Substitutions in a minibinder designed against ThiS

The target is the thiamine biosynthesis protein ThiS, from Bacillota: MKEVNIKLCIPFKSEYTNKNIKFEVESSEEFEKKLIEFFFHNNLKEMIDSKTGFIKNIFAYVCNEKVYHNIKEIKLNNKNDLTIFAYILGG

The starting design is a 72-residue minibinder: QFFSKRVWKALFIDGLDKAGISGFTDEDADEFVRELLEAVKKAKEENPNITDVEIAMIFNRELREAVRRKHQ

A model of the two together, with the target as the first chain:
Amino acid sequence: MKEVNIKLCIPFKSEYTNKNIKFEVESSEEFEKKLIEFFFHNNLKEMIDSKTGFIKNIFAYVCNEKVYHNIKEIKLNNKNDLTIFAYILGG
Amino acid sequence: QFFSKRVWKALFIDGLDKAGISGFTDEDADEFVRELLEAVKKAKEENPNITDVEIAMIFNRELREAVRRKHQ
Repeated sequence: MKEVNIKLCIPFKSEYTNKNIKFEVESSEEFEKKLIEFFFHNNLKEMIDSKTGFIKNIFAYVCNEKVYHNIKEIKLNNKNDLTIFAYILGG
Repeated sequence: QFFSKRVWKALFIDGLDKAGISGFTDEDADEFVRELLEAVKKAKEENPNITDVEIAMIFNRELREAVRRKHQ
């Protein structure tokens, strides 16, 4: 099992914004599925693209001091510190 | 501190790529990181309890400004 400690640095009001969220997963595929389910069940549906059912492509993923373009590319170690935040370029 | 210079630079490059914005050089990315770190330092001096969310908002402000200046 791999431990993923998640910090959400997003501009939306959420009870999770200043909290660490911890998952235990065996693979990055399991991690993505669990994260999507977490967002659906915890009032964070705005993180999900309603057309695709995947996480919107507006987020940065910093895992263990490495930046990944999307969640599927994250290479998980046994213990992982992940920060997620949104790019906001609108206007 | 929150992220290293290398990580901030990679975030800048990733953010531009996601927005479909081209034309920035490696030197532009280094300048962005320098300006970002100065803005964060000033913000911390004004508010020592600044949150990671507030730092992320500073990043986004600096990113928008960098894009705007490039198009002048």

The site includes the target's strand residues Val62, Val67 and Phe85, along with loop residues such as Glu65, His69, Tyr87, Ile88 and Leu89. The binder faces it with its opening loop and its first and third helices. All structures and outcomes here are computed predictions, not measurements. Each step modifies the best design so far and is compared with it.

Step 1 makes R6K, A10P, K18R and F59L. The binder's Arg6 hydrogen-bonds to the backbone of target Glu65, Ala10 touches Val67, Lys18 meets Asn57, His69 and Tyr87, and Phe59 rests against Phe85 and Tyr87. Predicted binding worsens sharply. Lys6 and Arg18 find polar partners, but Leu59 loses target Tyr87. That loss and a proline disrupting the first helix are both plausible causes.

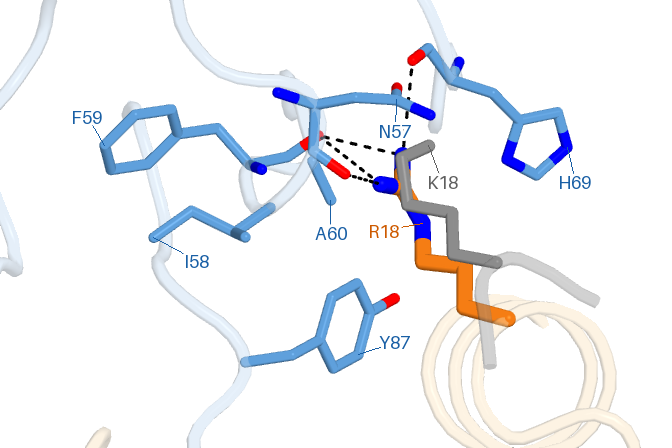
K18R near target Asn57, His69 and Tyr87, with the old side chain gray, the new one orange and target residues blue. The close-ups each come from a single predicted structure, whose polar contacts are dashed; the text counts only contacts that most of the models share.

Step 2 tries V7K and D52F. Binder Val7 lies against target Val62 and Glu65, while Asp52 forms a salt bridge with target Lys7. The predicted consequence is a loss in binding. The binder's new lysine pairs with Glu65 but leaves Val62, and Phe52 trades its salt bridge for contact with Cys9 and Thr83. The new contacts may not repay those given up.

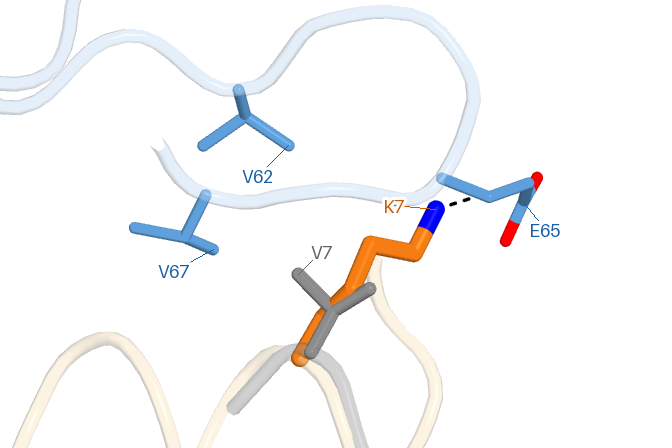
V7K beside target Val62, Glu65 and Val67.

Step 3 is A56S, in the third helix, where the alanine touches target Phe85. This binder should hold the target about as avidly as the best design so far. Serine keeps the contact, probably because it is nearly as small. The starting design stays in place.

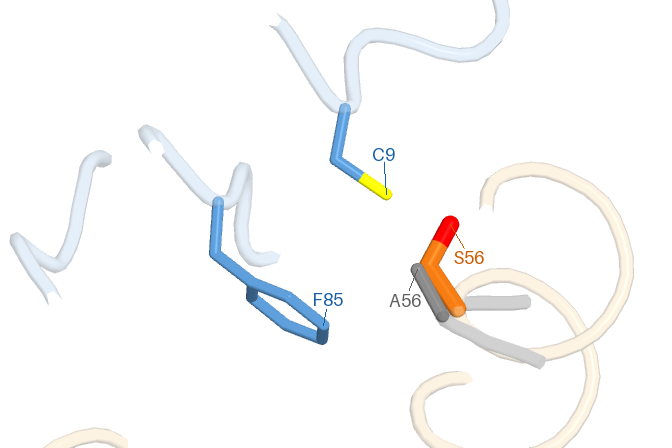
A56S with target Cys9 and Phe85.

Step 4 combines F59A and N60M. Binder Phe59 touches target Phe85 and Tyr87, and Asn60 hydrogen-bonds to the backbone of Ala86 and Ile88. Carrying both, the binder is predicted to be severely impaired. Ala59 no longer reaches Tyr87. Met60 makes broad nonpolar contact, but it cannot replace the amide's hydrogen bonds and may leave those target backbone groups unsatisfied.

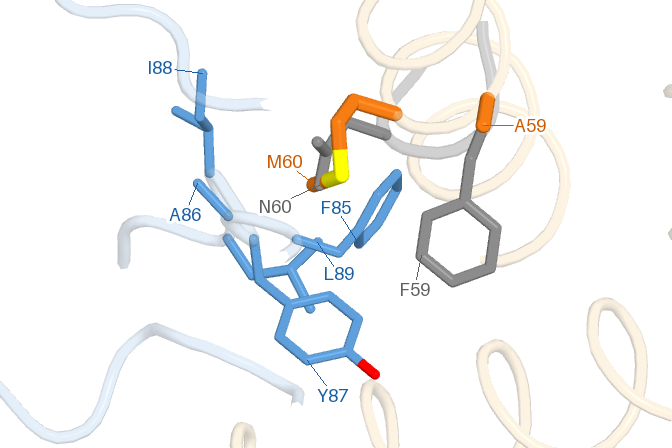
N60M and F59A opposite target Phe85 through Leu89.

Step 5 introduces S22T and V53T. Binder Ser22, in a loop, has no lasting contact with the target, and Val53 touches target Thr17. Taken together, these appear to favor binding in the model, and both are carried forward. Thr22 remains off the interface, while Thr53 adds contact with target Cys9 and hydrogen bonds to Asn18. Those bonds could help, though the pair's contributions cannot be separated here.

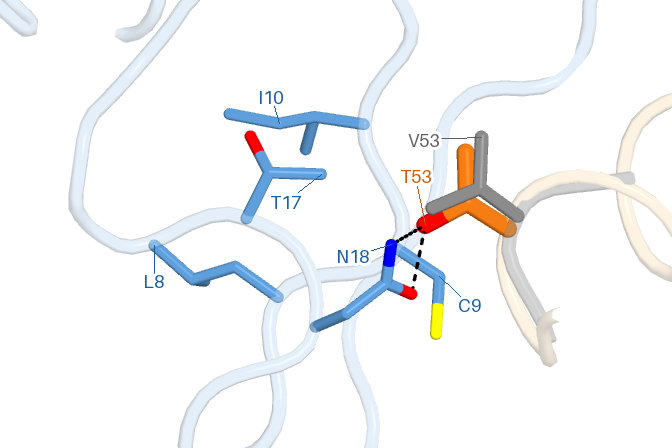
V53T among target Cys9, Thr17 and Asn18.

Step 6 makes L11Y and M57Q. Binder Leu11 nestles among target Val62, Val67 and Phe85, with its backbone hydrogen-bonded to Tyr87, and Met57 touches Ile88. Predicted binding deteriorates greatly. The binder can no longer be placed reliably, so the new contacts are unknown. Tyrosine may be too large or polar for this patch, although Gln57 could also contribute.

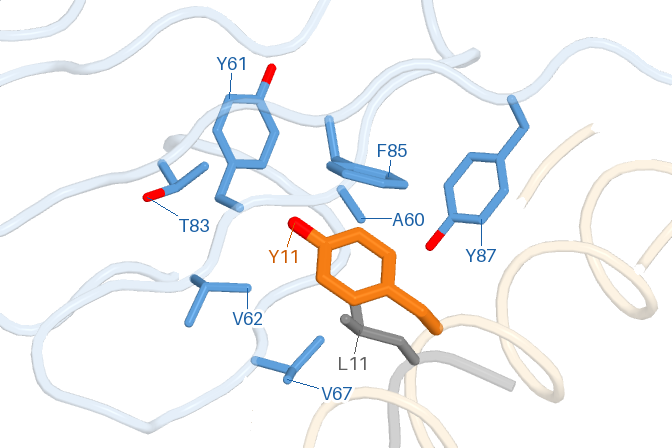
L11Y with target Val62, Val67, Phe85 and Tyr87.

Step 7 is D14V. This first-helix aspartate touches target Val67 and hydrogen-bonds to His69 and Tyr87. The computed result is a gain in binding, and Val14 is kept. Valine lies against the same residues without the hydrogen bonds. Elsewhere, binder Phe3 and Trp8 reach target Phe85, and Ser4 bonds to Glu65. Stripping water from a carboxylate is costly, so a nonpolar side chain probably suits this spot better.

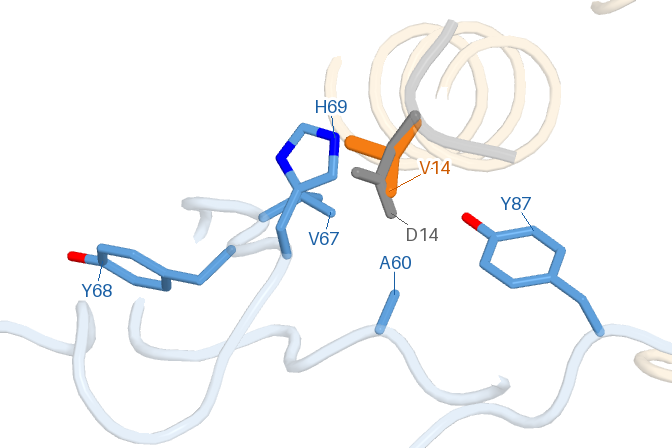
D14V next to target Val67, His69 and Tyr87.

Step 8 tries V7I and M57L. Binder Val7 contacts target Val62 and Glu65, and Met57 contacts Ile88. The binder is expected to bind about as well as the best design so far, and neither substitution is retained. Ile7 extends to target Val67 as Val14 loses it, and Leu57 only grazes Pro11 and Ile88. Small gains and losses may cancel.

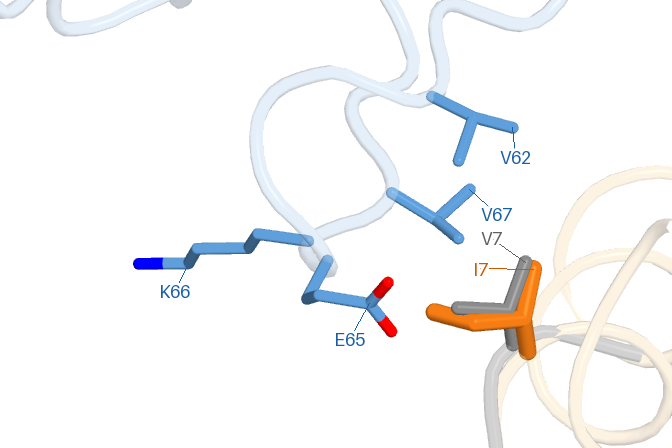
V7I alongside target Val62, Glu65 and Val67.

Step 9 is D17Y, replacing a first-helix aspartate that hydrogen-bonds to target His69. With it, the binder is essentially unchanged in predicted binding. Tyrosine leans against the histidine instead, which suggests that either kind of contact serves. Asp17 stays.

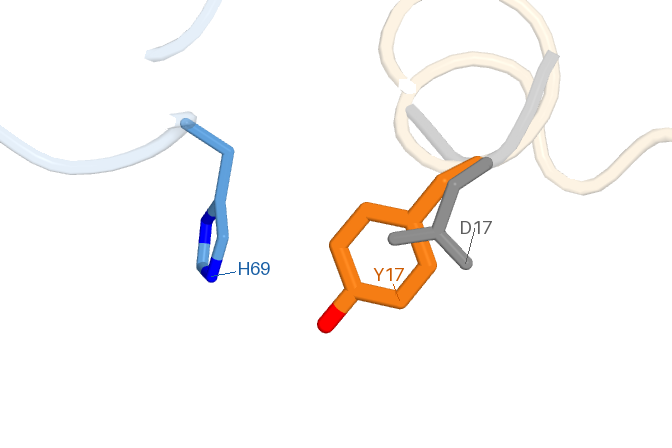
D17Y and target His69.

Step 10 brings S4K, G15Y, D52V and N60W. Binder Ser4 hydrogen-bonds to target Glu65, the Gly15 backbone bonds to Tyr87, Asp52 pairs with Lys7, and Asn60 bonds to the backbone of Ala86 and Ile88. As a set, these appear to disfavor binding strongly in the model. Lys4 gains a salt bridge and Tyr15 bonds to Ala86, but Val52 gives up its charge pair and Trp60 touches only Ile88. Binder Arg64 also loses Ile88 and Leu89, so added bulk may be prying the third helix from the target loop.

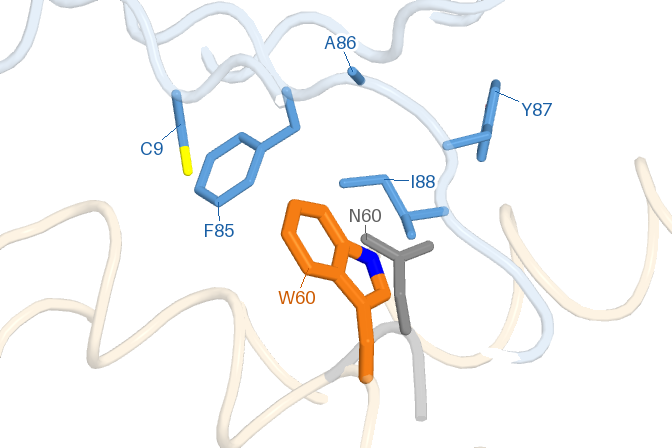
N60W facing target Ala86, Tyr87 and Ile88.

Step 11 makes L11T and A56G. Binder Leu11 touches target Val62, Val67 and Phe85, and Ala56 also touches Phe85. Predicted binding holds, and the pair is not adopted. Thr11 leaves the valines but contacts Phe85 and Tyr87 and keeps the backbone hydrogen bond, while Gly56 just brushes Cys9 and Phe85. Position 11 thus seems to tolerate a smaller, uncharged residue.

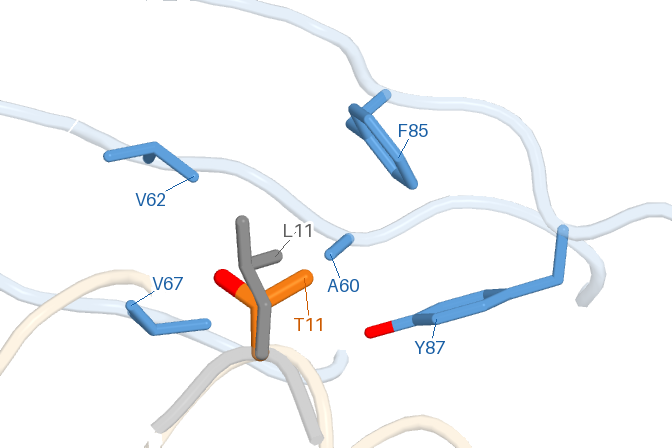
L11T with target Val62, Val67, Phe85 and Tyr87.

Step 12 combines F3Y, V14I, K18R and F59I. Binder Phe3 covers target Val62, Thr83 and Phe85, and Val14 meets Val67, His69 and Tyr87. Binder Lys18 bonds to the backbone of target Asn57, Phe59 and His69, while the binder's own Phe59 touches Phe85 and Tyr87. The prediction is a large loss in binding. Tyr3 bonds to Thr83 and Arg18 keeps much of the lysine's network, but Ile14 shifts from Val67 to Ala60, and Ile59 misses Tyr87. Every replacement at binder position 59 has lost that contact, making it a suspect, though none was tested alone.

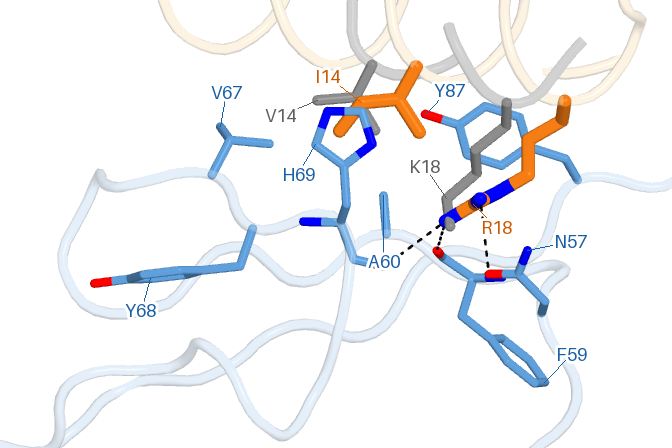
K18R and V14I near target Asn57, Val67, His69 and Tyr87.

Step 13 introduces V7S, A56I, N60M and R64K. Binder Val7 touches target Val62 and Glu65, Ala56 touches Phe85, and Asn60 and Arg64 bond to the backbone around Ile88. This binder should bind far less avidly than the best design so far. Ser7 bonds to Glu65 but loses Val62, Ile56 adds Cys9, and Lys64 preserves the arginine's contacts. Met60 again lacks the backbone hydrogen bonds, a likely part of the cost.

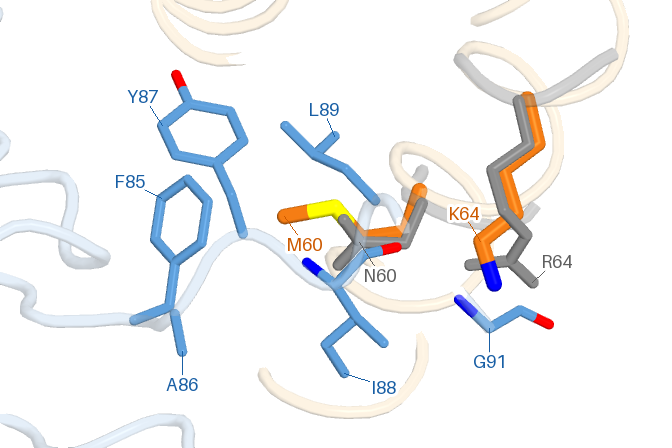
N60M and R64K along target Ala86 through Leu89.

Step 14 is T53V, restoring the binder's original residue where threonine hydrogen-bonds to target Asn18. Predicted binding is about the same, so Thr53 stays. Valine only skims target Leu8, Cys9 and Ile10. The Asn18 bond therefore seems dispensable in this background, which cautions against crediting it for the gain in step 5.

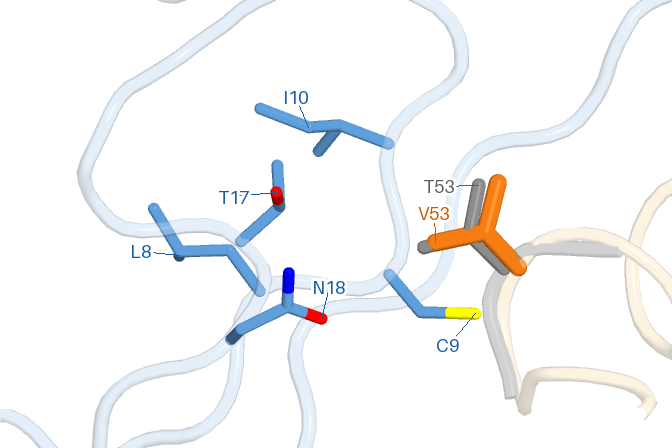
T53V near target Leu8, Cys9, Ile10 and Asn18.

Step 15 is L11E, at the binder leucine lying among target Val62, Val67 and Phe85. Taken on its own, it appears to disfavor binding heavily in the model. No dependable bound arrangement emerges. Since threonine was tolerated, the likely problem is burying a full charge against nonpolar side chains.

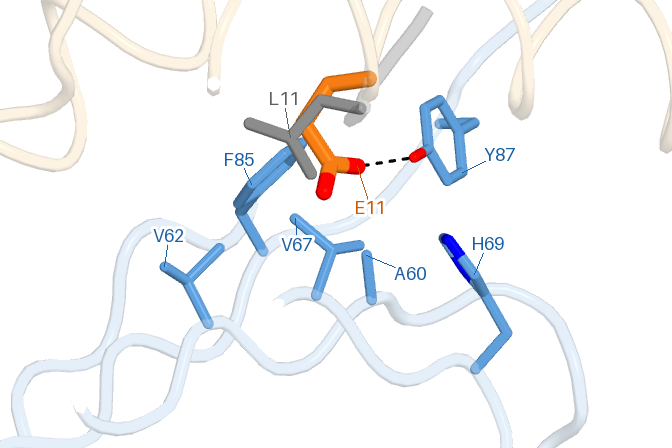
L11E amid target Val62, Val67 and Phe85.

Step 16 makes D17S, K18E, A19Q and R64K. Binder Asp17 bonds to target His69, Lys18 bonds to the backbone of Asn57, Phe59 and His69, Ala19 grazes Leu89, and Arg64 holds Ile88 and Leu89. Predicted binding worsens. Gln19 settles against Leu89, but Ser17 loses its partner, Lys64 loosens, and Glu18 retains only His69. Glutamate cannot donate hydrogen bonds to backbone carbonyls as lysine can, which may explain part of the decline.

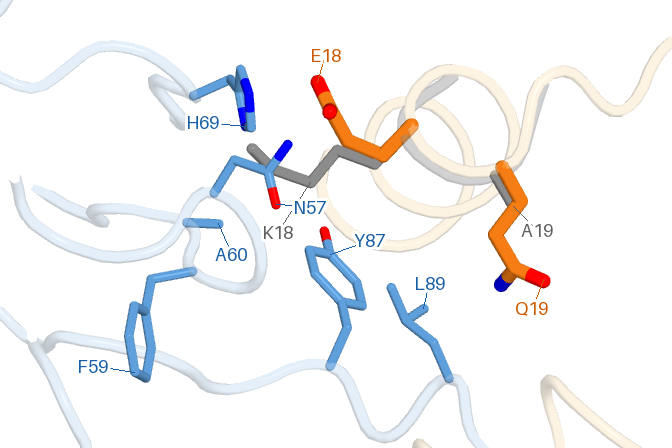
K18E and A19Q with target Asn57, His69, Tyr87 and Leu89.

Step 17 tries F2M, K5A, T53V and L63F. Binder Phe2 and Lys5 have no persistent target contacts, Thr53 bonds to target Asn18, and Leu63 touches Tyr87 and Leu89. The computed consequence is a gain in binding, and all four are kept. Met2 and Val53 make only glancing contacts around target Cys9, Ala5 makes none, and Phe63 touches just Leu89. These contacts do not explain the gain. T53V alone was neutral, which points toward the other substitutions or their combination.

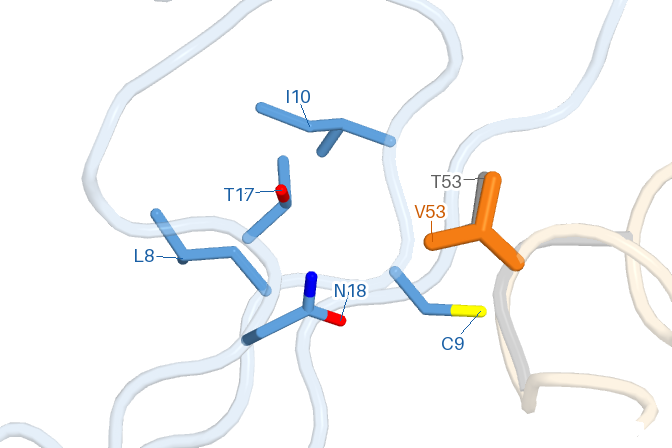
T53V beside target Leu8, Cys9, Ile10 and Asn18.

The best design overall carries F2M, K5A, D14V, S22T and L63F, and is predicted to bind far better than the start, with a confidently modelled interface: QMFSARVWKALFIVGLDKAGITGFTDEDADEFVRELLEAVKKAKEENPNITDVEIAMIFNREFREAVRRKHQ

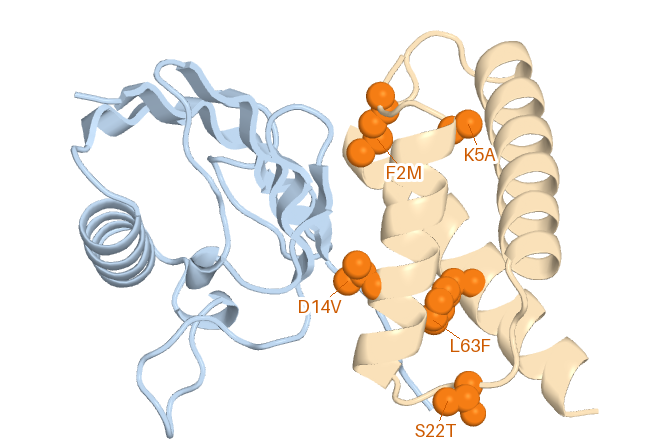
The whole final complex, with the target pale blue, the binder pale orange and side chains that differ from the start as orange spheres.

For this target, the predictions favor a nonpolar center bordered by hydrogen bonds to the target's backbone. Binder Phe3, Val7, Trp8, Leu11 and Val14 cover the surface formed by target Val62, Val67, Phe85 and Tyr87. The clearest evidence comes from single substitutions: position 14 does better with valine than aspartate, and position 11 should avoid glutamate. Leucine or threonine serves at 11, while tyrosine is suspect.

Combined substitutions suggest, less firmly, keeping a nonpolar residue at binder position 7, an aromatic ring at 59 to span target Phe85 and Tyr87, and asparagine at 60 to bond to the backbone of Ala86 and Ile88. They also favor lysine over glutamate at 18 and no proline at 10. Small residues suit position 56, while 17 and 53 allow some freedom. New salt bridges to target Glu65 never rescued a design that gave up contacts elsewhere, so the predictions favor preserving the nonpolar center and its backbone hydrogen bonds first.